# Mutating a minibinder against bacterial PhnB

The binder covers a patch of the bacterial protein PhnB where several strands meet their connecting loops. The strands present mostly polar and acidic side chains, while the loops mix exposed aromatic and aliphatic groups with more polar ones. The binder is an 87-residue helical miniprotein that lays its second and third helices across this surface.

Target sequence: MNTIELDMIVTDSLVALRTYRSVFDVAVIQETSFDPGLNEAVFSIYGLTIHLLDENPDYQLAAPKENQIFPFWINVTVSDINITFNKALNSGFTEIQPITNIPDFGVSNAVLQDPFGYQWMLHEVHEEKSPEELEKMMKETFKG

Starting binder: GELTVRELVEIAIIAVEIVLEIFRESGADPKNIQSLEAALRHLRRIRRQINEEGFPDDSNDPKARYRIPVALDQLVRVVKREYGLDD

Predicted complex (target, then binder):
């Protein structure tokens, strides 16, 4: 069976694991207890397996540089965006885009950067709109 | 010539087992013994994954070629710590 996983290089994988556990509901799969620079940690978050690897120049593993911009977000749909957003801020994440409610589409989103340089988009669905409702909203918004 | 991932993990396990035995017999610092025990568990987990899960290919898994030597790096650091052999 085909599968997909994400490898993320960070300055300290054990610290990163604790940080993500404080913000998200994760299942820890394994972690090492080596000296700094030699660790890895593996966890599952909402069906995605993430391998955290310590930055280690000897093996060409580089964590994001300060202010590095990635051309992607890790996009997470959560049950309560206010709770998750506040947990993230309290855990050292930085606000990139505040919680923004888009009532015509029944959703809210936010963008945060974690302390390790990766960006996360949070989504919450408040109201599922029917295709008919969405079409009506689009016609009214763009015709008027 | 080039070692497979399976051969590499077996050599690493042997190296850690030998040093661990020496540490236990010589009464090494319990924290250093625990560190070697953790390295051995990690290597045995990698060996199990290679042998029992059948994926990825043990000779072509690029993460194994990183993860196994890292455990030997930990071994070296622990030995230097035990005997005060700083760089």
């Amino acid at each position: 069976m085909n599968t997909i996983e994400l490898d993320m290089i960070v300055t300290d994988s054990l610290v990163a694991l604790r940080t993500y556990r404080s913000v998200f509901d994760v299942a820890v799969i394994q972690e090492t207890s080596f000296d700094p620079g030699l660790n890895e940690a593996v966890f599952s978050i909402y069906g995605l397996t993430i391998h955290l690897l310590d930055e280690n120049p000897d093996y060409q593993l580089a964590a994001p540089k300060e202010n590095q911009i990635f051309p992607f977000w890790i996009n997470v749909t959560v049950s309560d965006i206010n709770i998750t957003f506040n947990k993230a801020l309290n855990s050292g994440f930085t606000e990139i885009q505040p919680i923004t409610n888009i009532p015509d589409f029944g959703v809210s989103n936010a963008v945060l950067q974690d302390p390790f340089g990766y960006q996360w988009m949070l989504h919450e669905v408040h109201e599922e709109k029917s295709p008919e409702e969405l079409e009506k909203m689009m016609k009214e918004t763009f015709k008027g | 010539g080039e070692l497979t991932v399976r051969e590499l993990v077996e050599i690493a396990i042997i190296a850690v087992e030998i040093v661990l035995e020496i540490f236990r017999e010589s009464g090494a610092d319990p924290k250093n013994i625990q560190s070697l025990e953790a390295a051995l568990r990690h290597l045995r987990r990698i060996r199990r994954q290679i042998n029992e899960e059948g994926f990825p290919d043990d000779s072509n898994d690029p993460k194994a070629r990183y993860r196994i030597p890292v455990a030997l790096d930990q071994l070296v650091r622990v030995v230097k710590r035990e005997y005060g052999l700083d760089d």

Every structure and outcome here is a computational prediction, and none comes from a binding experiment. All mutations are in the binder, and each variant is compared with its parent, the best design up to that point.

## Ala38→Leu and Ala71→Pro

Ala38→Leu with Ala71→Pro: a far worse binder, by prediction. In the parent, Ala38 on helix 2 grazes the target's Ser33 and Phe34, and Ala71 on helix 3 grazes Phe34. The variant has no reliable docked arrangement, so its contacts cannot be read. Proline inside a helix removes a backbone hydrogen bond and is the natural suspect, though leucine could also crowd the target loop.

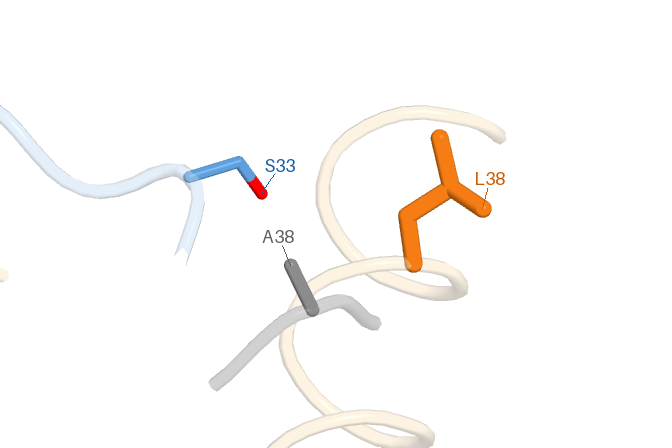
Ala38→Leu near target Ser33, with the variant laid onto the parent's pose; in close-ups the old side chain is gray, the new one orange and target residues blue. Each close-up shows one of several predicted models, with close polar atoms joined by dashes; the text counts only contacts that most of the models share.

## His42→Tyr

With His42→Tyr, predicted binding is essentially unaffected. His42, on helix 2, rests against the target's Thr32 and Phe34 and hydrogen bonds to its Glu40. Tyrosine does all of this and also reaches target Gln30. Both side chains combine a flat ring with a hydrogen bond donor, which may make them interchangeable here. The parent keeps histidine.

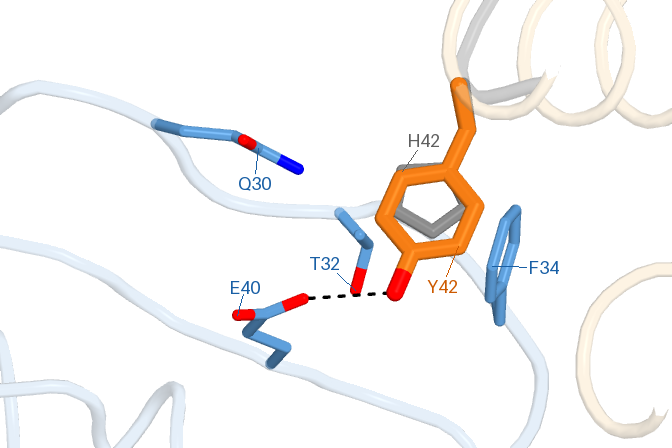
His42→Tyr with target Gln30, Thr32, Phe34 and Glu40.

## Ala38→Ser

Versus the parent, the Ala38→Ser variant is probably an equally good binder. Where alanine only brushes the loop, serine sits against target Ser33 and hydrogen bonds to its backbone. An exposed bond like this may do little more than replace one to water. The mutation is not kept.

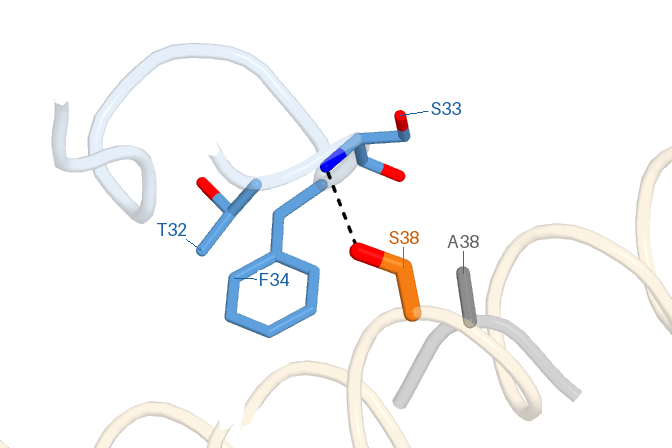
Ala38→Ser with target Thr32, Ser33 and Phe34.

## Ile18→Thr

Next to the parent, the Ile18→Thr variant is predicted to bind the target better. Position 18 is on helix 1, and neither residue makes lasting contact with PhnB, so the interface offers no explanation. The smaller, more polar side chain might alter how the helices settle together. Thr18 is carried forward.

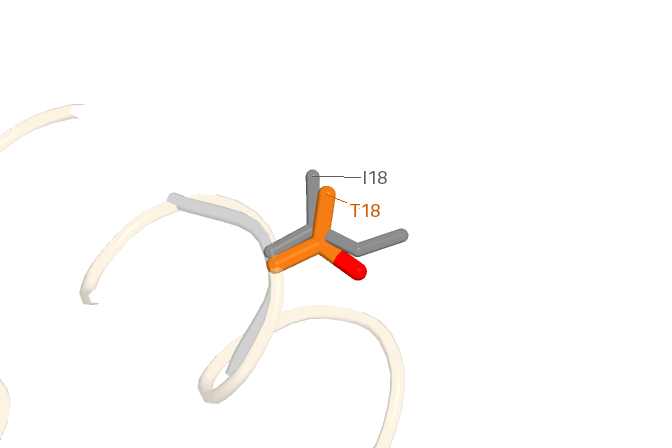
Ile18→Thr, with no target residue close enough to draw.

## Asp73→Asn

Carrying Asp73→Asn, the binder is probably weaker than its parent. Asp73, on helix 3, lies against the target's Leu38 and hydrogen bonds to its Tyr59, though it also sits near the target's like-charged Asp58. Asparagine removes that repulsion and still touches Leu38, but the hydrogen bond goes, as does the packing of binder Val70 on Tyr59. A carboxylate is a strong acceptor for a tyrosine hydroxyl, and that seems to outweigh the nearby charge. Asp73 stays.

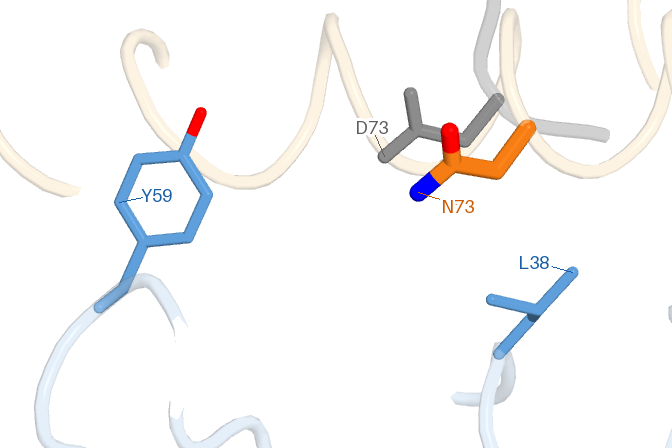
Asp73→Asn with target Leu38 and Tyr59.

## Ala38→Ser and Pro69→Glu

In terms of binding the target, Ala38→Ser with Pro69→Glu presumably makes the binder superior to the parent. Ser38 hydrogen bonds to target Ser33, and Glu69 leans on target Tyr59 as proline did. Elsewhere, binder His42 bonds to target Glu40, Tyr66 bonds to target Asn56, and Ala71 settles on target Phe34. Binder Asp73 is no longer close to target Asp58, while Tyr66 and Val70 give up packing on target Leu53 and Tyr59, respectively.

Ser38 alone was neutral in an earlier parent, which points toward position 69, where replacing proline could let helix 3 sit more comfortably. Both mutations are carried forward.

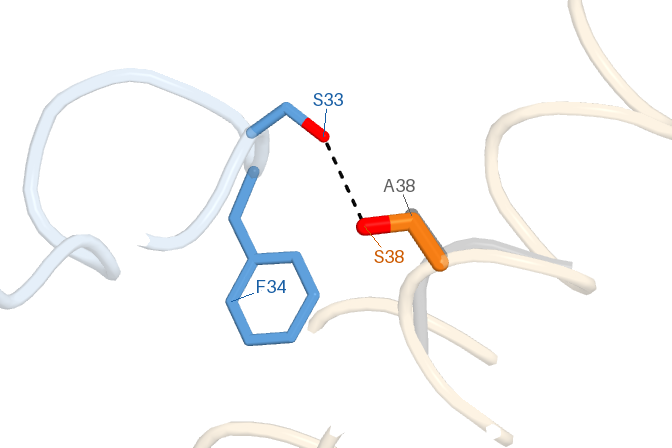
Ala38→Ser with target Ser33 and Phe34.

## Ala39→Leu and Arg81→His

Ala39→Leu with Arg81→His: a much worse binder in the model. Leu39, on helix 2, touches target Phe34 as alanine did, but His81, on helix 3, loses arginine's salt bridge to target Asp35. The whole binder shifts. Its His42 trades target Glu40 for Gln30, and its Lys63 lets go of target Glu5 and His51, while its Arg45 picks up Glu5 and Val42.

Extra bulk against Phe34 could displace the binder, and a shorter, mostly neutral histidine is a poor partner for aspartate. Either could be responsible, and neither is kept.

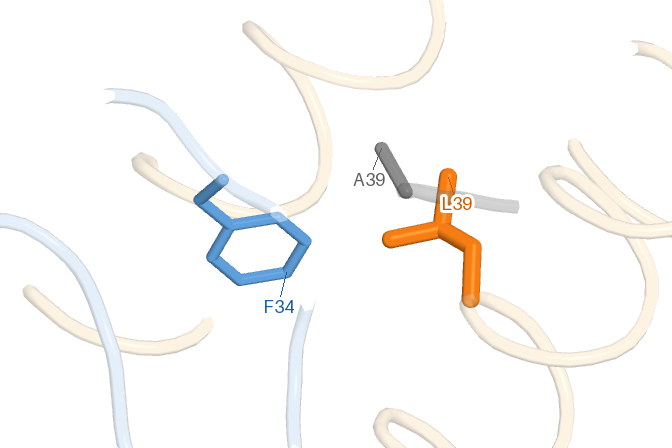
Ala39→Leu with target Phe34.

## Val70→Gly

On the matter of Val70→Gly, predicted binding suffers badly. Val70, on helix 3, packs against target Leu38. Glycine has no side chain to do that and makes a backbone hydrogen bond to target Tyr59 instead. Binder Tyr66 loses its bond to target Asn56, while helix 2 gains bonds to the target's Ser33 backbone and Gln30. These polar additions apparently cannot offset the lost hydrophobic contact, and glycine may also loosen the helix. Val70 stays.

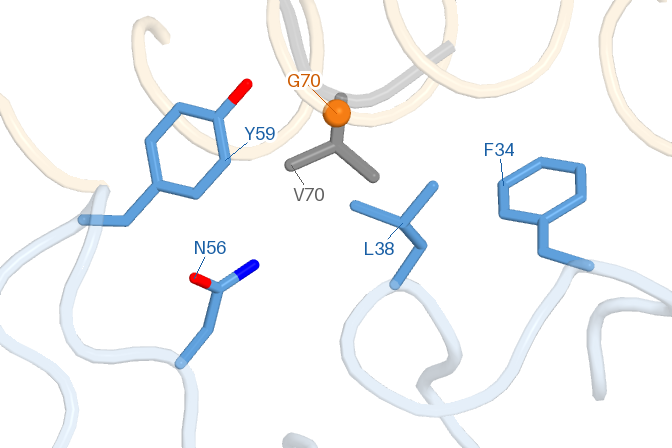
Val70→Gly with target Phe34, Leu38, Asn56 and Tyr59.

## Arg67→Lys and Glu69→Met

Against the parent, the variant with Arg67→Lys and Glu69→Met is probably the weaker binder. On helix 3, Lys67 keeps the salt bridge to target Glu40 but lacks arginine's packing against it, and Met69 touches target Tyr59 as glutamate did. Binder His42 loses hold of Glu40 and Lys63 loses its bridge to target Glu5, although Arg77 gains a bond to the backbone of target Pro36.

Arginine's flat guanidinium may organize the area around Glu40 better than lysine can, but methionine could share the blame. Both mutations are dropped.

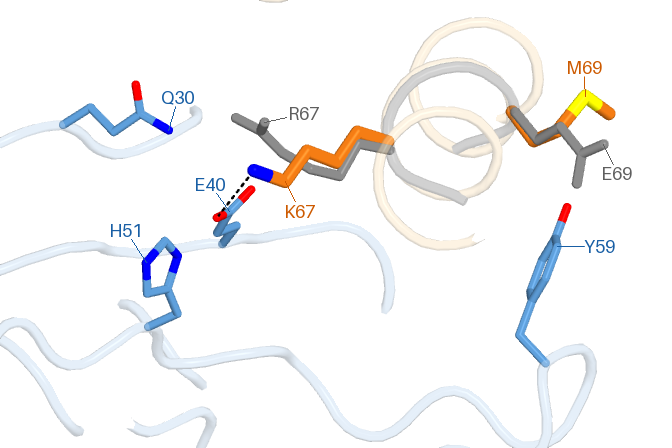
Arg67→Lys and Glu69→Met with target Gln30, Glu40, His51 and Tyr59.

## Ile11→Ala

The Ile11→Ala variant is expected to bind the target better than its parent. This helix 1 position has no persistent contact with PhnB before or after, so the contacts leave the gain unexplained. Alanine favors helices, and an effect on the binder's own fold is possible. Ala11 is carried forward.

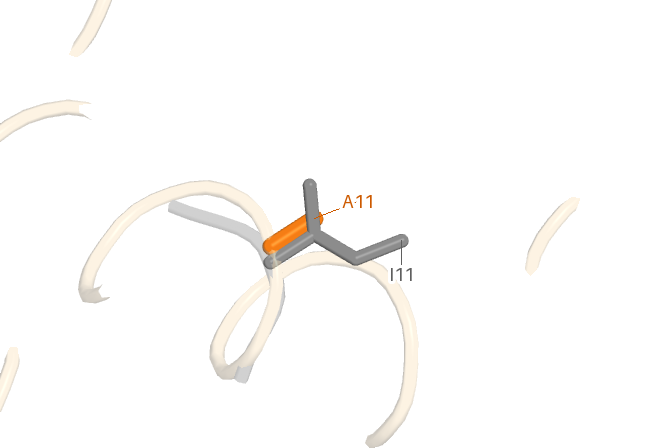
Ile11→Ala, with no target residue near enough to be shown.

## Ser38→Glu and Asp87→Asn

Carrying Ser38→Glu and Asp87→Asn, the binder is probably stronger than the parent. Glu38 gives up serine's hydrogen bond to target Ser33 and lies against both Ser33 and Phe34. Its longer side chain may cover the loop while leaving the charged tip in water. Residue 87, at the binder's C-terminus, stays clear of the target in both forms, although removing a negative charge could help near an acidic surface. The two effects are not separated, and both mutations are kept.

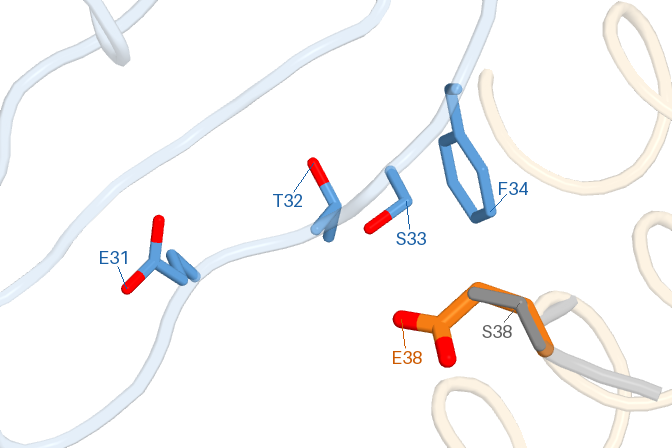
Ser38→Glu with target Glu31, Thr32, Ser33 and Phe34.

## Glu38→Ser and Arg45→Trp

Glu38→Ser with Arg45→Trp presumably leaves the binder inferior to the parent at binding the target. Ser38 touches target Ser33 and bonds to its backbone, but no longer covers Phe34. Trp45, on helix 2, keeps arginine's contact with target Gln30 and adds Ile29. Binder His42 and Arg67 gain bonds to target Gln30 and His51, respectively. Lost are His42's packing on target Glu40, binder Gln49's bond to Gln30 and binder Lys63's bridge to target Glu5. The large ring may disturb this polar network, but the serine is also a suspect. The parent is unchanged.

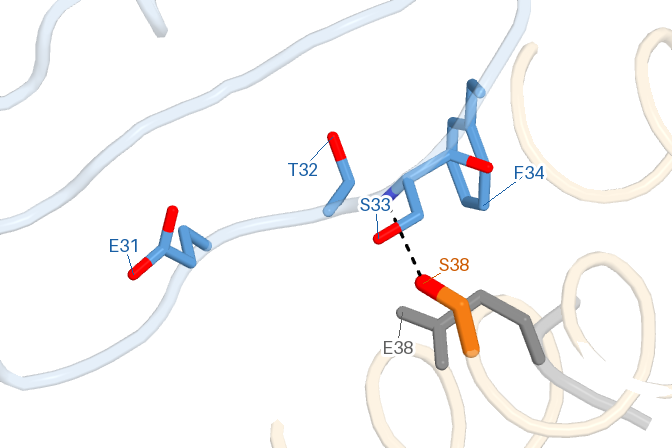
Glu38→Ser with target Glu31, Thr32, Ser33 and Phe34.

## Glu38→Ser and His42→Tyr

Glu38→Ser with His42→Tyr: a worse binder, as computed. Ser38 again trades packing on target Phe34 for a hydrogen bond to Ser33. Tyr42 retains histidine's contacts and adds target Gln30. The binder also loses the Gln49 bond to Gln30, the Lys63 bridge to target Glu5 and the Arg67 packing on target Glu40. Tyr42 alone was neutral earlier, so losing Glu38 is the likelier cause, though the parent has changed since then. Neither mutation is kept.

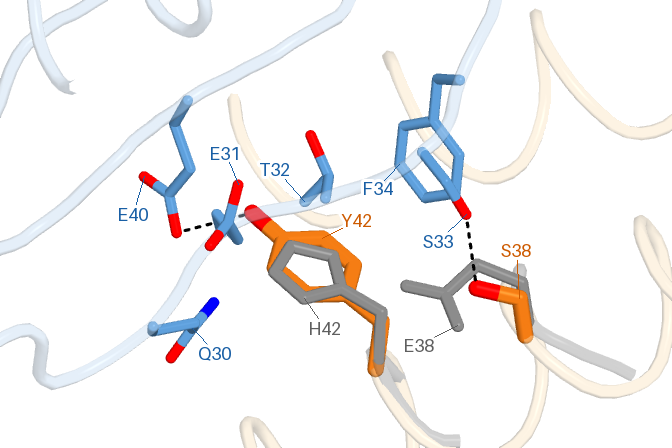
His42→Tyr and Glu38→Ser with target Gln30, Glu31, Thr32, Ser33, Phe34 and Glu40.

## Arg45→Trp and Asp58→Ala

With Arg45→Trp and Asp58→Ala, modelled binding suffers. Trp45 rests on target Gln30 as arginine did, and the binder's loop residue 58 has no stable target contact either way. Binder His42 picks up Gln30, but Gln49 loses its bond there and Glu38 comes off target Ser33 and Phe34. Both tryptophan variants fare worse, hinting that the bulky ring suits this spot poorly, although it is never tested alone. Both mutations are dropped.

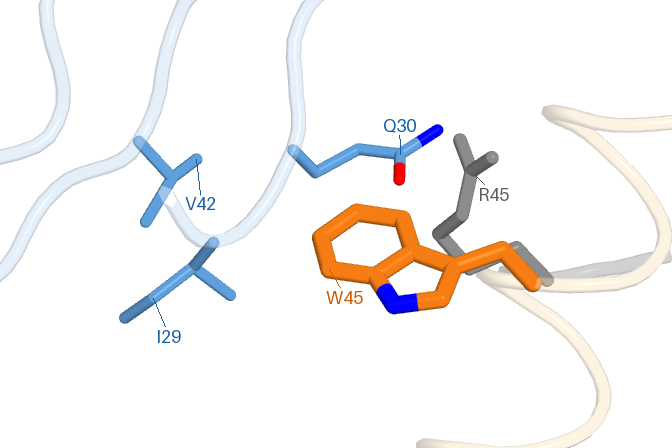
Arg45→Trp with target Ile29, Gln30 and Val42.

## Arg67→Asn and Gln74→Lys

Compared with the parent, the variant with Arg67→Asn and Gln74→Lys is probably the weaker binder by a wide margin. In the parent, Arg67 lies against target Glu40 and His51 and forms a salt bridge with Glu40. Gln74, also on helix 3, nestles among target Phe34, Asp35 and Leu38, bonding to both the backbone and side chain of Asp35.

The variant cannot be placed on the target with confidence. Asparagine lacks arginine's reach and charge, and lysine cannot reproduce an amide's bonding pattern, so either could matter. Neither is kept.

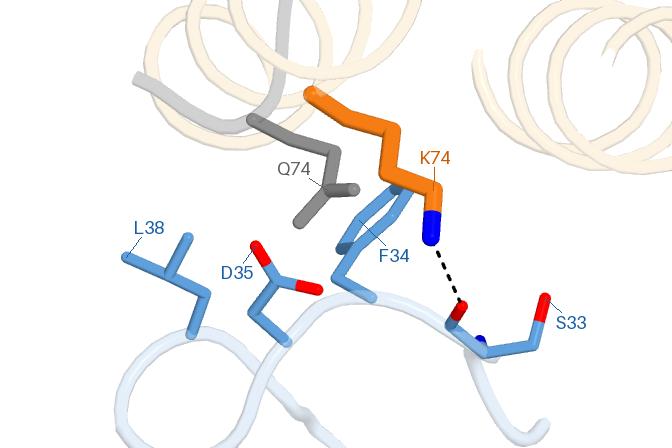
Gln74→Lys with target Ser33, Phe34, Asp35 and Leu38.

## Arg67→Tyr

Next to the parent, the Arg67→Tyr variant is predicted to bind far worse. Tyrosine hydrogen bonds to target Glu40 and packs on Glu40 and Leu53, but the salt bridge and the contact with target His51 disappear. Binder His42 loses its Glu40 bond and its packing on target Thr32, and Glu38 leaves target Ser33. This lone mutation shows that position 67 matters, and suggests that a neutral donor cannot replace the charged group. Arg67 stays.

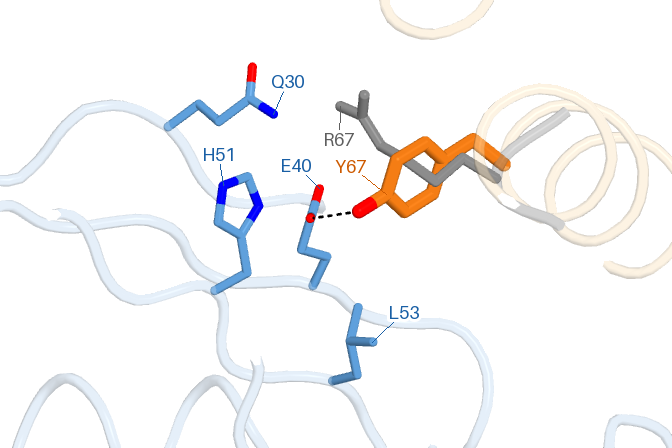
Arg67→Tyr with target Gln30, Glu40, His51 and Leu53.

## What this target wants from a binder

The best design carries Ile11→Ala, Ile18→Thr, Ala38→Glu, Pro69→Glu and Asp87→Asn. It is predicted to bind far better than the starting design, with a confidently modelled interface.

Final binder: GELTVRELVEAAIIAVETVLEIFRESGADPKNIQSLEEALRHLRRIRRQINEEGFPDDSNDPKARYRIEVALDQLVRVVKREYGLDN

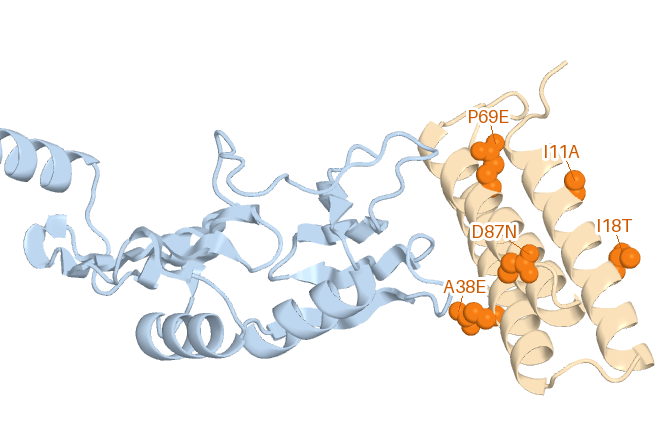
The whole final complex, with the target pale blue, the binder pale orange and side chains that differ from the start as orange spheres.

The predictions favor close packing on the target's Phe34 and Leu38, supplied by the binder's Ala39, Val70, Ala71 and Gln74, with a long side chain such as Glu38 along the loop. Position 42 appears to want a ring that can donate a hydrogen bond to target Glu40. Target Tyr59 is met by binder Tyr66 and Glu69, and by an acceptor at 73, where aspartate beats asparagine.

They also favor positive partners for the target's acids, most clearly Arg67 at Glu40. The final model pairs Lys63 with target Glu5 and Asp7, and Arg77 and Arg81 with target Asp35, though these positions are not tested individually. Away from the interface, smaller residues at 11 and 18 help for reasons the contacts do not reveal.

The predictions argue against tyrosine at 67, glycine at 70 and asparagine at 73. On the weaker evidence of paired mutations, they also discourage proline within helix 3, bulk at 39 or 45, and replacing Gln74 or Arg81.